# Reading an antibody interface with a DUF4268 protein

The target is a bacterial DUF4268 domain-containing protein, or possibly one domain of it.

Target sequence: MKDYAKVVIEKKGLSSLQESINIGKQVMEQKLAAYKKKIEKFEQARGMDTKTFTMLFNKGELGDNKEWIEWDHVANVANLLNRKIHDLENLKYEY

Starting antibody Fv: VH: EVQLVQSGAEVKKPGESLKISCKGSGYTFTDYFLHWVRQAPGQRLEWMGSINPRYGTPAYNQKFKDRFVFSLDTSVSTAYLQISSLKAEDTAVYYCARYSETGFDYWGQGTTVTVSS VL: DIQMTQSPSSVSASVGDRVTITCSASQGNSDLLNWYQQKPGKAPKLLIYHANKLQSGVPSRFSGSGSGTDFTLTISSLQPEDFATYYCQYNYDGSYTFGGGTKLEIK

A model of the two together, with the target as the first chain:
């Protein structure tokens, strides 16, 4: 069961709210694209996908390397941005 | 069941080209990097490189940067190894293998390539 | 590039014997060292992953040990189906390097 919140605004302010949300989404999409490029570079250098890396990293199988911490961080930020973009795409508007 | 099925044996002359296929089934093809491994007769296994199955971006062992091209067609879950300007020293068995958290857990059956005059 | 030194290059043994095979990497701090069995005309089969973890379906007479750069595969009581060539494979710094192999032959 989804947990919805409702926001009440005057109808004349709706277009300004929607424009601001769209700008914020565009900024997050731009950041996400940059993090995806970083992820691709990590994967390319190591010959494995990030899901496989995350499993190995979380189990302590990779040994000590500062690059692993950076890869994990970049993967977590990318997941967060993707989740936030998805949340904005699922907004419902009632007039 | 995870399977990697490779194309059949090839007999070629020096200077010719060939293309080996490796079709994956029983798993999400785009979830795992696919690697190519060569074994010349009586020799050790030799890692050639990998391909990102999501983007099709290859990475090569320095030794295999020339004449060897990795590619893929994700619509049919198939990776390809193309070898151009074949030489006698290219005579080997060529394997594809996927890399997972347990290592190279699934391998193709191998494709025997013979290059002779 | 890393070099893998696998020894011995061959060993002759009888059913029931204990066999030990070693691999040394020229450098590394990874425990991503795997052991494979290969029979003539067949693809390699994963036995041990991450130095000491037994792959599903592999008999418990196979075991692995070691860390960092020095690793060992042990077969505690050799069976007829164990006569094959064994390879280690090390994953370090984007390189996937195989040892030279150890051919295990019947005495």

All structures and binding effects here come from calculation, not experiment. Numbering is sequential along each chain. H: and L: mark the antibody's heavy and light chains, and unprefixed residues are the target's.

The starting design straddles two target loops and their flanking helices. At the first loop, H:Phe33 lies against Gly47, Met48, Asp49 and nearby Glu43, while H:Tyr99 meets Met48. H:His35 and L:Tyr96 hydrogen-bond to the Gly47 backbone, and L:Asp93 pairs with Arg46. H:Glu101 rests on helical Met55. At the second loop, L:His50 and L:Lys53 engage Glu61, and L:Leu32 touches Leu62.

Each candidate is made from, and compared with, the best design so far, called the parent sequence.

## The heavy chain at Met55 and Gly47

Problem: Verdict on H:E101Q?

Solution: Detrimental, by prediction. H:Glu101 in CDR-H3 leans on Met55. Glutamine keeps the shape and drops the charge, yet the complex can no longer be placed reliably. The original contact does not explain why.

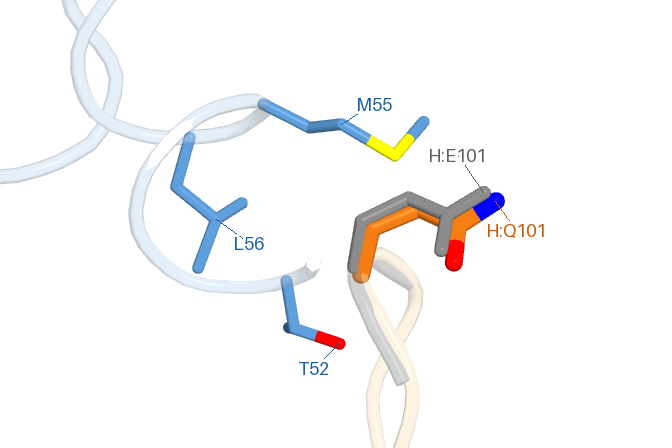
H:E101Q overlaid on the parent pose near Thr52, Met55 and Leu56, with the old side chain gray, the new one orange and target residues blue. Here and below, any dashes link polar atoms that lie close in one sampled model; the description keeps to bonds found in a majority of the models.

Problem: How does H:E101L alter the way the binder recognises the target?

Solution: Predicted recognition worsens. Leucine looks a natural partner for Met55, but no dependable pose emerges. Hydrophobicity alone seems insufficient here.

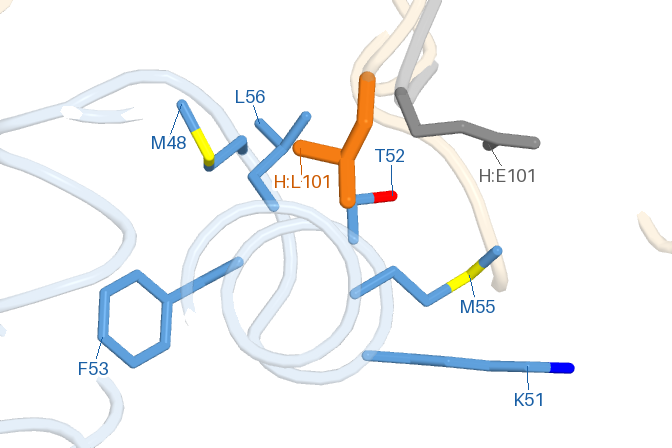
H:E101L overlaid on the parent pose near Met48, Met55 and Leu56.

Problem: H:D31T + H:F33W + H:N52F: keep or toss, binding-wise?

Solution: Toss; modelled binding worsens. H:Asp31 and H:Asn52 only graze the target, whereas H:Phe33 covers the Gly47 loop. The new pose is uncertain. Two bulkier side chains may crowd this surface, but no single edit can be blamed.

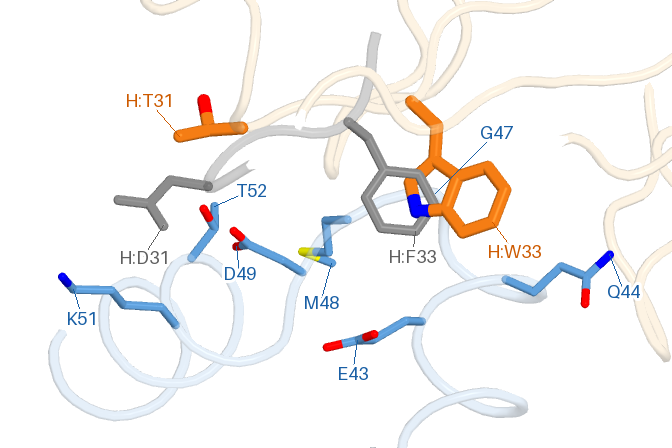
H:F33W and H:D31T beside Glu43, Gly47, Met48 and Asp49.

## The Glu61 loop and the CDR-H1 edge

Problem: Is L:D31N an upgrade over the parent sequence for binding?

Solution: Yes, a large predicted upgrade, and it becomes the parent sequence. L:Asp31 in CDR-L1 hardly reaches Glu61. Asparagine settles against it and forms hydrogen bonds, including one between backbones. L:Ser30 also gains contact with Leu62, although the L:Asp93 salt bridge to Arg46 goes. Removing a negative charge beside a glutamate probably lets the loops approach.

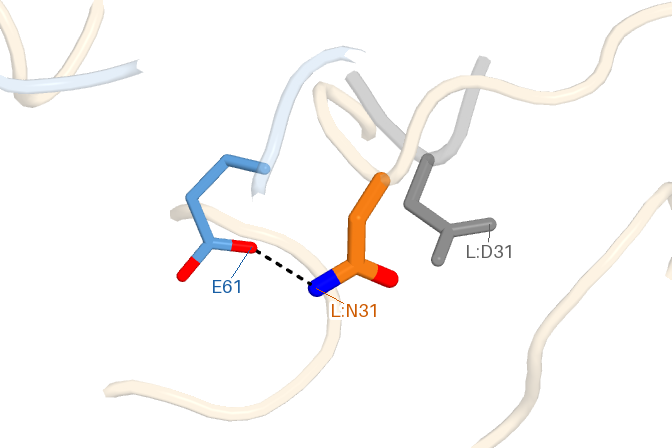
L:D31N beside Glu61.

Problem: Verdict on H:D31K + H:E101I + L:H50W?

Solution: Strongly detrimental in the model. The parent residues sit near Asp49, against Met55 and Leu56, and against Glu61, respectively. With all three replaced, the pose is unresolved and their effects cannot be separated.

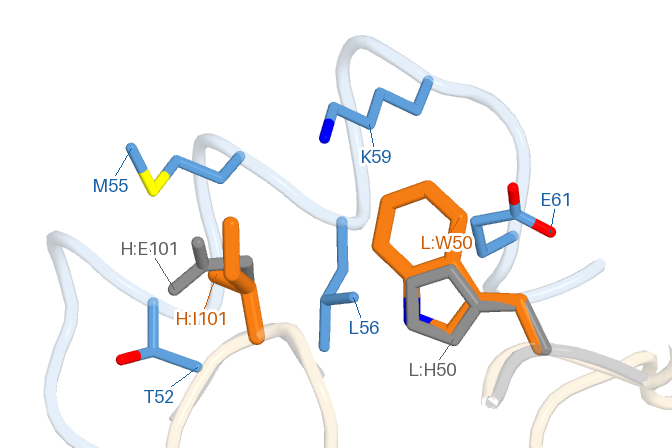
H:E101I and L:H50W overlaid on the parent pose near Met55, Leu56 and Glu61.

Problem: What does L:S30L do to recognition of the target?

Solution: Computed recognition worsens sharply. Leucine touches Leu62 as serine does, and the Arg46 salt bridge returns, but neighbouring L:Asn31 loses its hold on Glu61. The extra bulk may push CDR-L1 out of position.

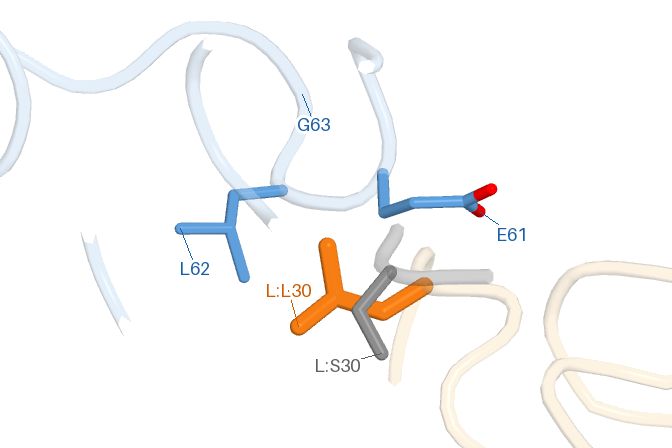
L:S30L beside Glu61, Leu62 and Gly63.

Problem: Should H:D31L be kept or tossed?

Solution: Toss; predicted binding is much worse. H:Asp31 merely brushes Asp49, yet leucine leaves no trustworthy pose. So slight a contact does not explain the loss, though a greasy side chain may suit this polar edge poorly.

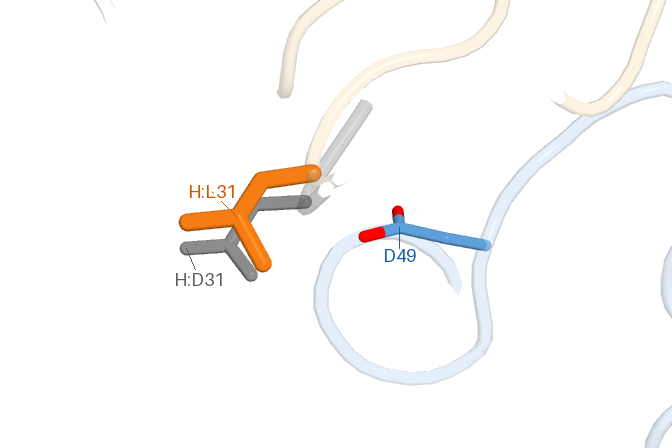
H:D31L beside Asp49.

## Around Met48 and along CDR-L1

Problem: Does H:F33Q + H:S50D + H:Y99V upgrade binding?

Solution: No, it is a large predicted downgrade, with no settled pose. The edits remove aromatic rings from the Gly47 loop and Met48, and put an acid where H:Ser50 skims Gly47. Lost packing and a poorly accommodated charge are both plausible causes.

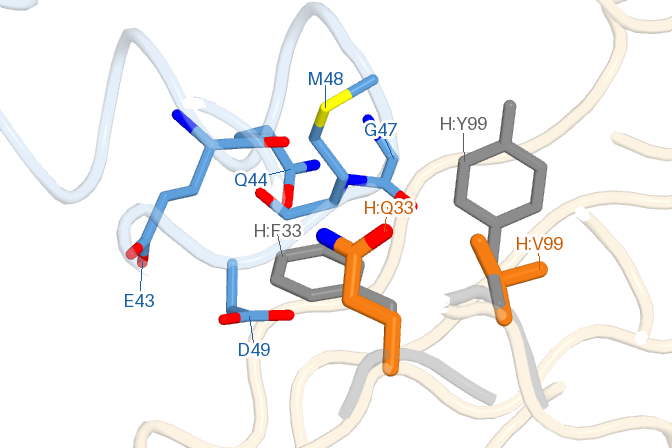
H:F33Q and H:Y99V overlaid on the parent pose near Glu43, Gly47, Met48 and Asp49.

Problem: Verdict on H:Y99L + H:E101F + L:N31K?

Solution: Beneficial, as modelled, and all three edits enter the parent sequence. H:Leu99 preserves the Met48 contact. H:Phe101 reaches Lys59 as well as Met55 and Leu56, and its broad ring may cover this patch in a way leucine cannot. L:Lys31 retains packing and the backbone bond with Glu61 but gives up the other hydrogen bond.

Elsewhere, L:Asn29 meets Gly63, the Arg46 salt bridge returns, and L:Tyr96 lets go of Gly47. The credit belongs to the combination.

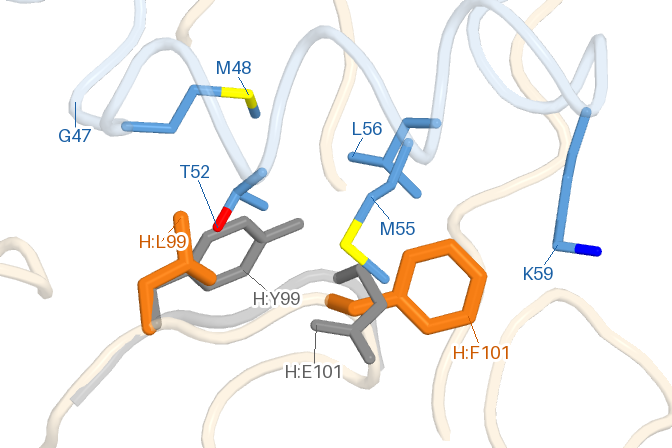
H:E101F and H:Y99L beside Met48, Met55, Leu56 and Lys59.

Problem: How does H:L99K + L:N29L + L:K31R affect recognition?

Solution: It is predicted to worsen greatly. H:Lys99 still touches Met48, and L:Arg31 trades packing and the backbone bond for a salt bridge with Glu61. L:Leu29 loses asparagine's contact with Gly63 and its bond to the Asp64 backbone. A charge beside nonpolar Met48 may be costly, but that edit is not isolated.

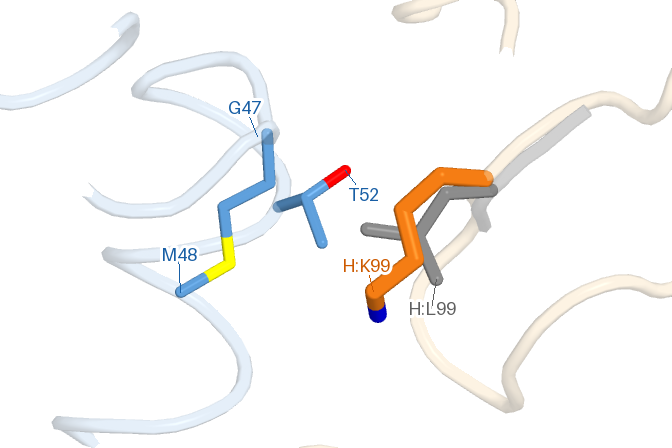
H:L99K beside Gly47, Met48 and Thr52.

Problem: L:K31E + L:N91T + L:Y96M: keep or toss?

Solution: Toss; computed binding falls steeply and the pose becomes unreliable. Glutamate restores a negative charge beside Glu61, while methionine lacks the hydroxyl with which L:Tyr96 can bond to the Arg46 backbone. Either could matter, as could replacing L:Asn91 at the fringe of Met48.

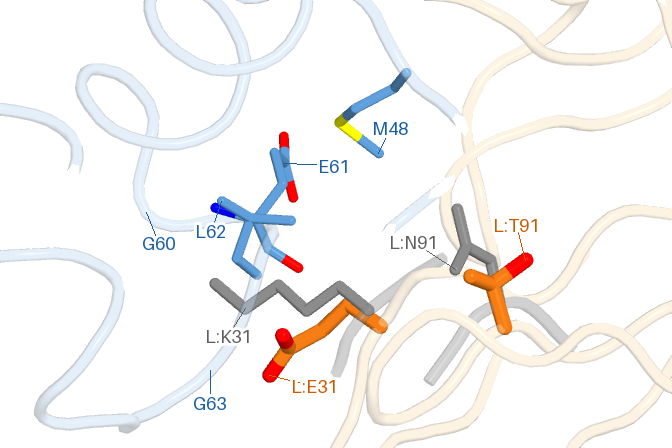
L:K31E and L:N91T overlaid on the parent pose near Met48, Glu61 and Leu62.

Problem: Is L:N29P an upgrade for binding?

Solution: No, it is predicted to be a sideways move, so the parent sequence stays. Proline gives up the Gly63 and Asp64 contacts. The backbone bond from L:Lys31 to Glu61 also goes, as does some packing at Leu62 and Gln44. In possible compensation, L:Lys31 bonds to the Gly60 backbone and H:Asp31 forms a salt bridge with Lys51.

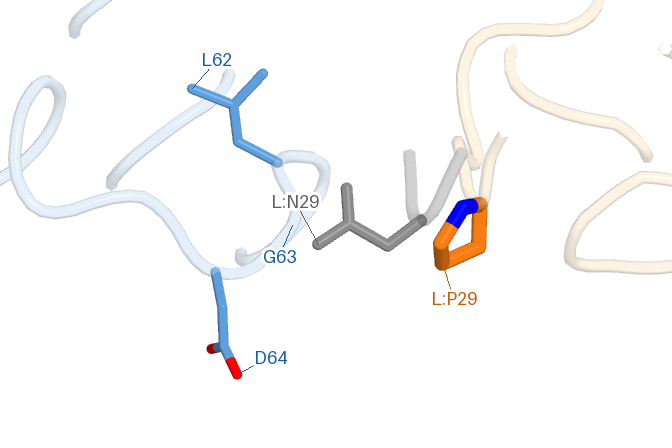
L:N29P beside Leu62, Gly63 and Asp64.

## The Glu40 to Gly47 surface

Problem: Verdict on H:F33H + H:P58Y + H:S100H?

Solution: Strongly detrimental, by prediction, and the binder's placement is unclear. Histidine puts a smaller, more polar ring over the Gly47 loop. Tyrosine replaces H:Pro58, whose backbone bonds to Gln44, and H:Ser100 grows bulkier near Thr52. Any of these could disturb the fit.

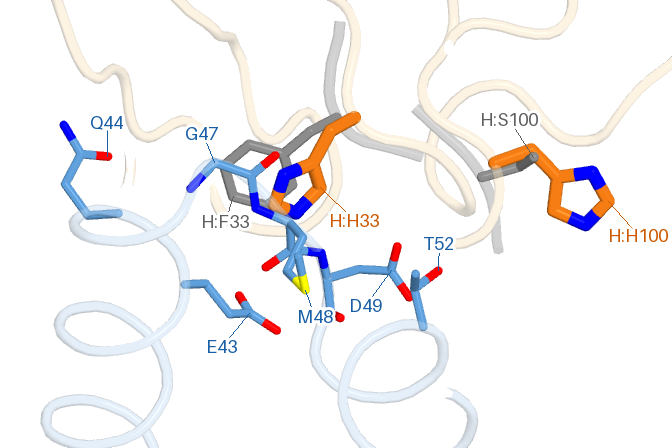
H:F33H and H:S100H overlaid on the parent pose near Gly47, Met48, Asp49 and Thr52.

Problem: How does H:F33I + H:Y55G + H:P58L change recognition?

Solution: Modelled recognition worsens markedly, without a convincing pose. The rings covering the Gly47 loop and Glu40 both disappear. Adding glycine and removing proline may also loosen CDR-H2 beside Gln44.

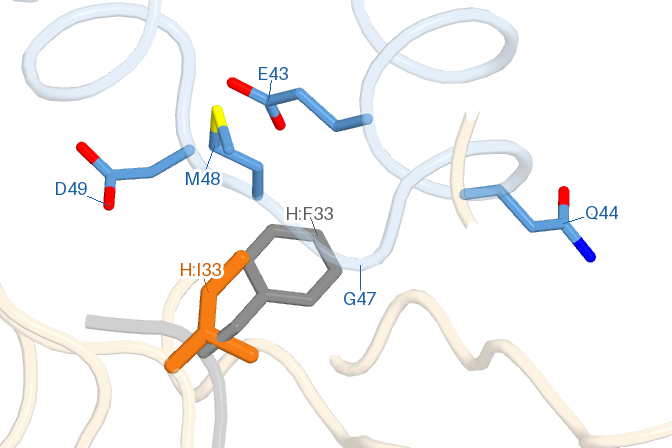
H:F33I beside Glu43, Gly47, Met48 and Asp49.

Problem: Keep or toss H:S50R?

Solution: Toss; predicted binding is far worse. Where serine skims Gly47, arginine presses against it and bonds to the Gln44 and Ala45 backbone. L:Tyr96 regains its Gly47 bond too. However, H:His35 loses its packing with Gly47, H:Thr57 its bond to Glu40, and H:Ala59 its contact with Gln44. The long side chain seems to gain bonds by displacing its neighbours.

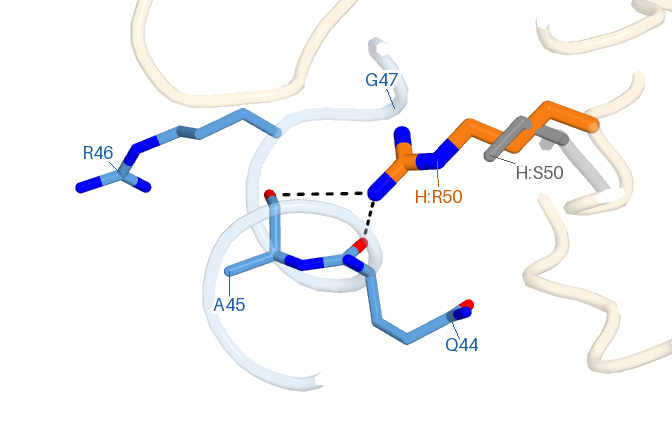
H:S50R beside Gln44, Ala45, Arg46 and Gly47.

Problem: Is H:N52Y + H:L99Q + L:N29K an upgrade over the parent sequence?

Solution: No, it is a large computed downgrade with an indeterminate pose. Tyrosine adds bulk where H:Asn52 grazes Glu40 and Glu43, glutamine brings polarity to Met48, and lysine replaces the Asp64 backbone's partner. Since proline is tolerated at L:29, losing that last bond is unlikely to be the whole explanation.

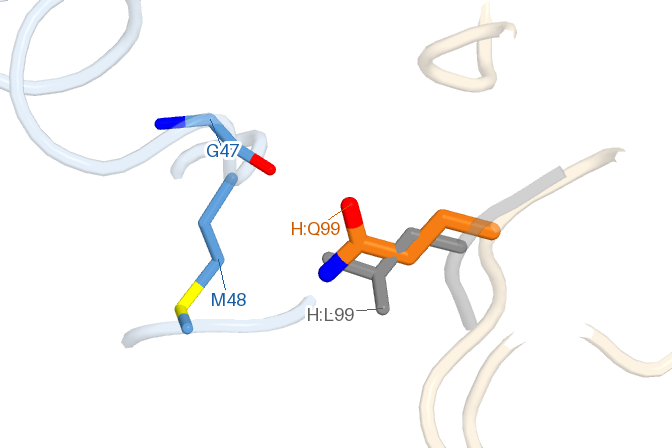
H:L99Q beside Gly47 and Met48.

## What this target wants from a binder

The best design differs from the start by H:Y99L + H:E101F + L:D31K. Its predicted binding is far better, and its modelled interface is moderately confident.

Final design: VH: EVQLVQSGAEVKKPGESLKISCKGSGYTFTDYFLHWVRQAPGQRLEWMGSINPRYGTPAYNQKFKDRFVFSLDTSVSTAYLQISSLKAEDTAVYYCARLSFTGFDYWGQGTTVTVSS VL: DIQMTQSPSSVSASVGDRVTITCSASQGNSKLLNWYQQKPGKAPKLLIYHANKLQSGVPSRFSGSGSGTDFTLTISSLQPEDFATYYCQYNYDGSYTFGGGTKLEIK

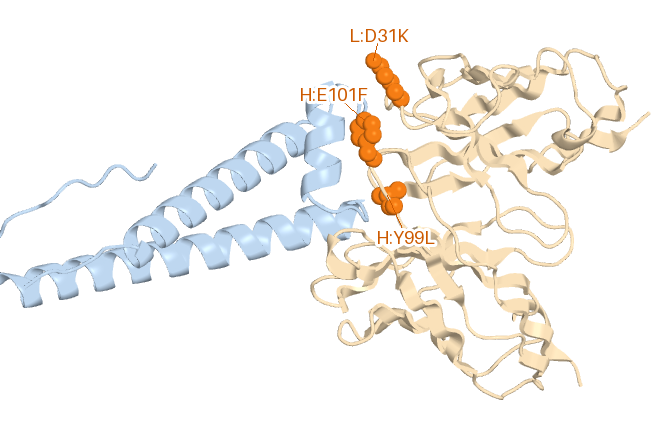
The whole final complex, with the target pale blue, the binder pale orange and side chains that differ from the start as orange spheres.

The predictions favor hydrophobic cover for the target's methionines: leucine at H:99 against Met48, and phenylalanine at H:101 across Met55, Leu56 and Lys59. These arrive together, so their separate value is unknown. Leucine or glutamine alone at H:101 falls short.

Beside Glu61, they favor a non-acidic residue at L:31, either asparagine or the final combination's lysine, with small L:Ser30 next door and L:His50 and L:Lys53 retained. L:29 accepts asparagine or proline.

Around Gly47, they favor keeping H:Phe33, although its unsuccessful replacements all come with other edits. H:His35, L:Tyr96 and H:Pro58 supply hydrogen bonds involving backbone atoms, while H:Tyr55, H:Thr57 and L:Asp93 hold Glu40 and Arg46.

The clearest things to avoid are leucine at L:30 or H:31, and arginine at H:50. Charged or polar replacements for H:Leu99 are also suspect. In these models, a new hydrogen bond or salt bridge is no assurance of improvement when neighbouring contacts give way.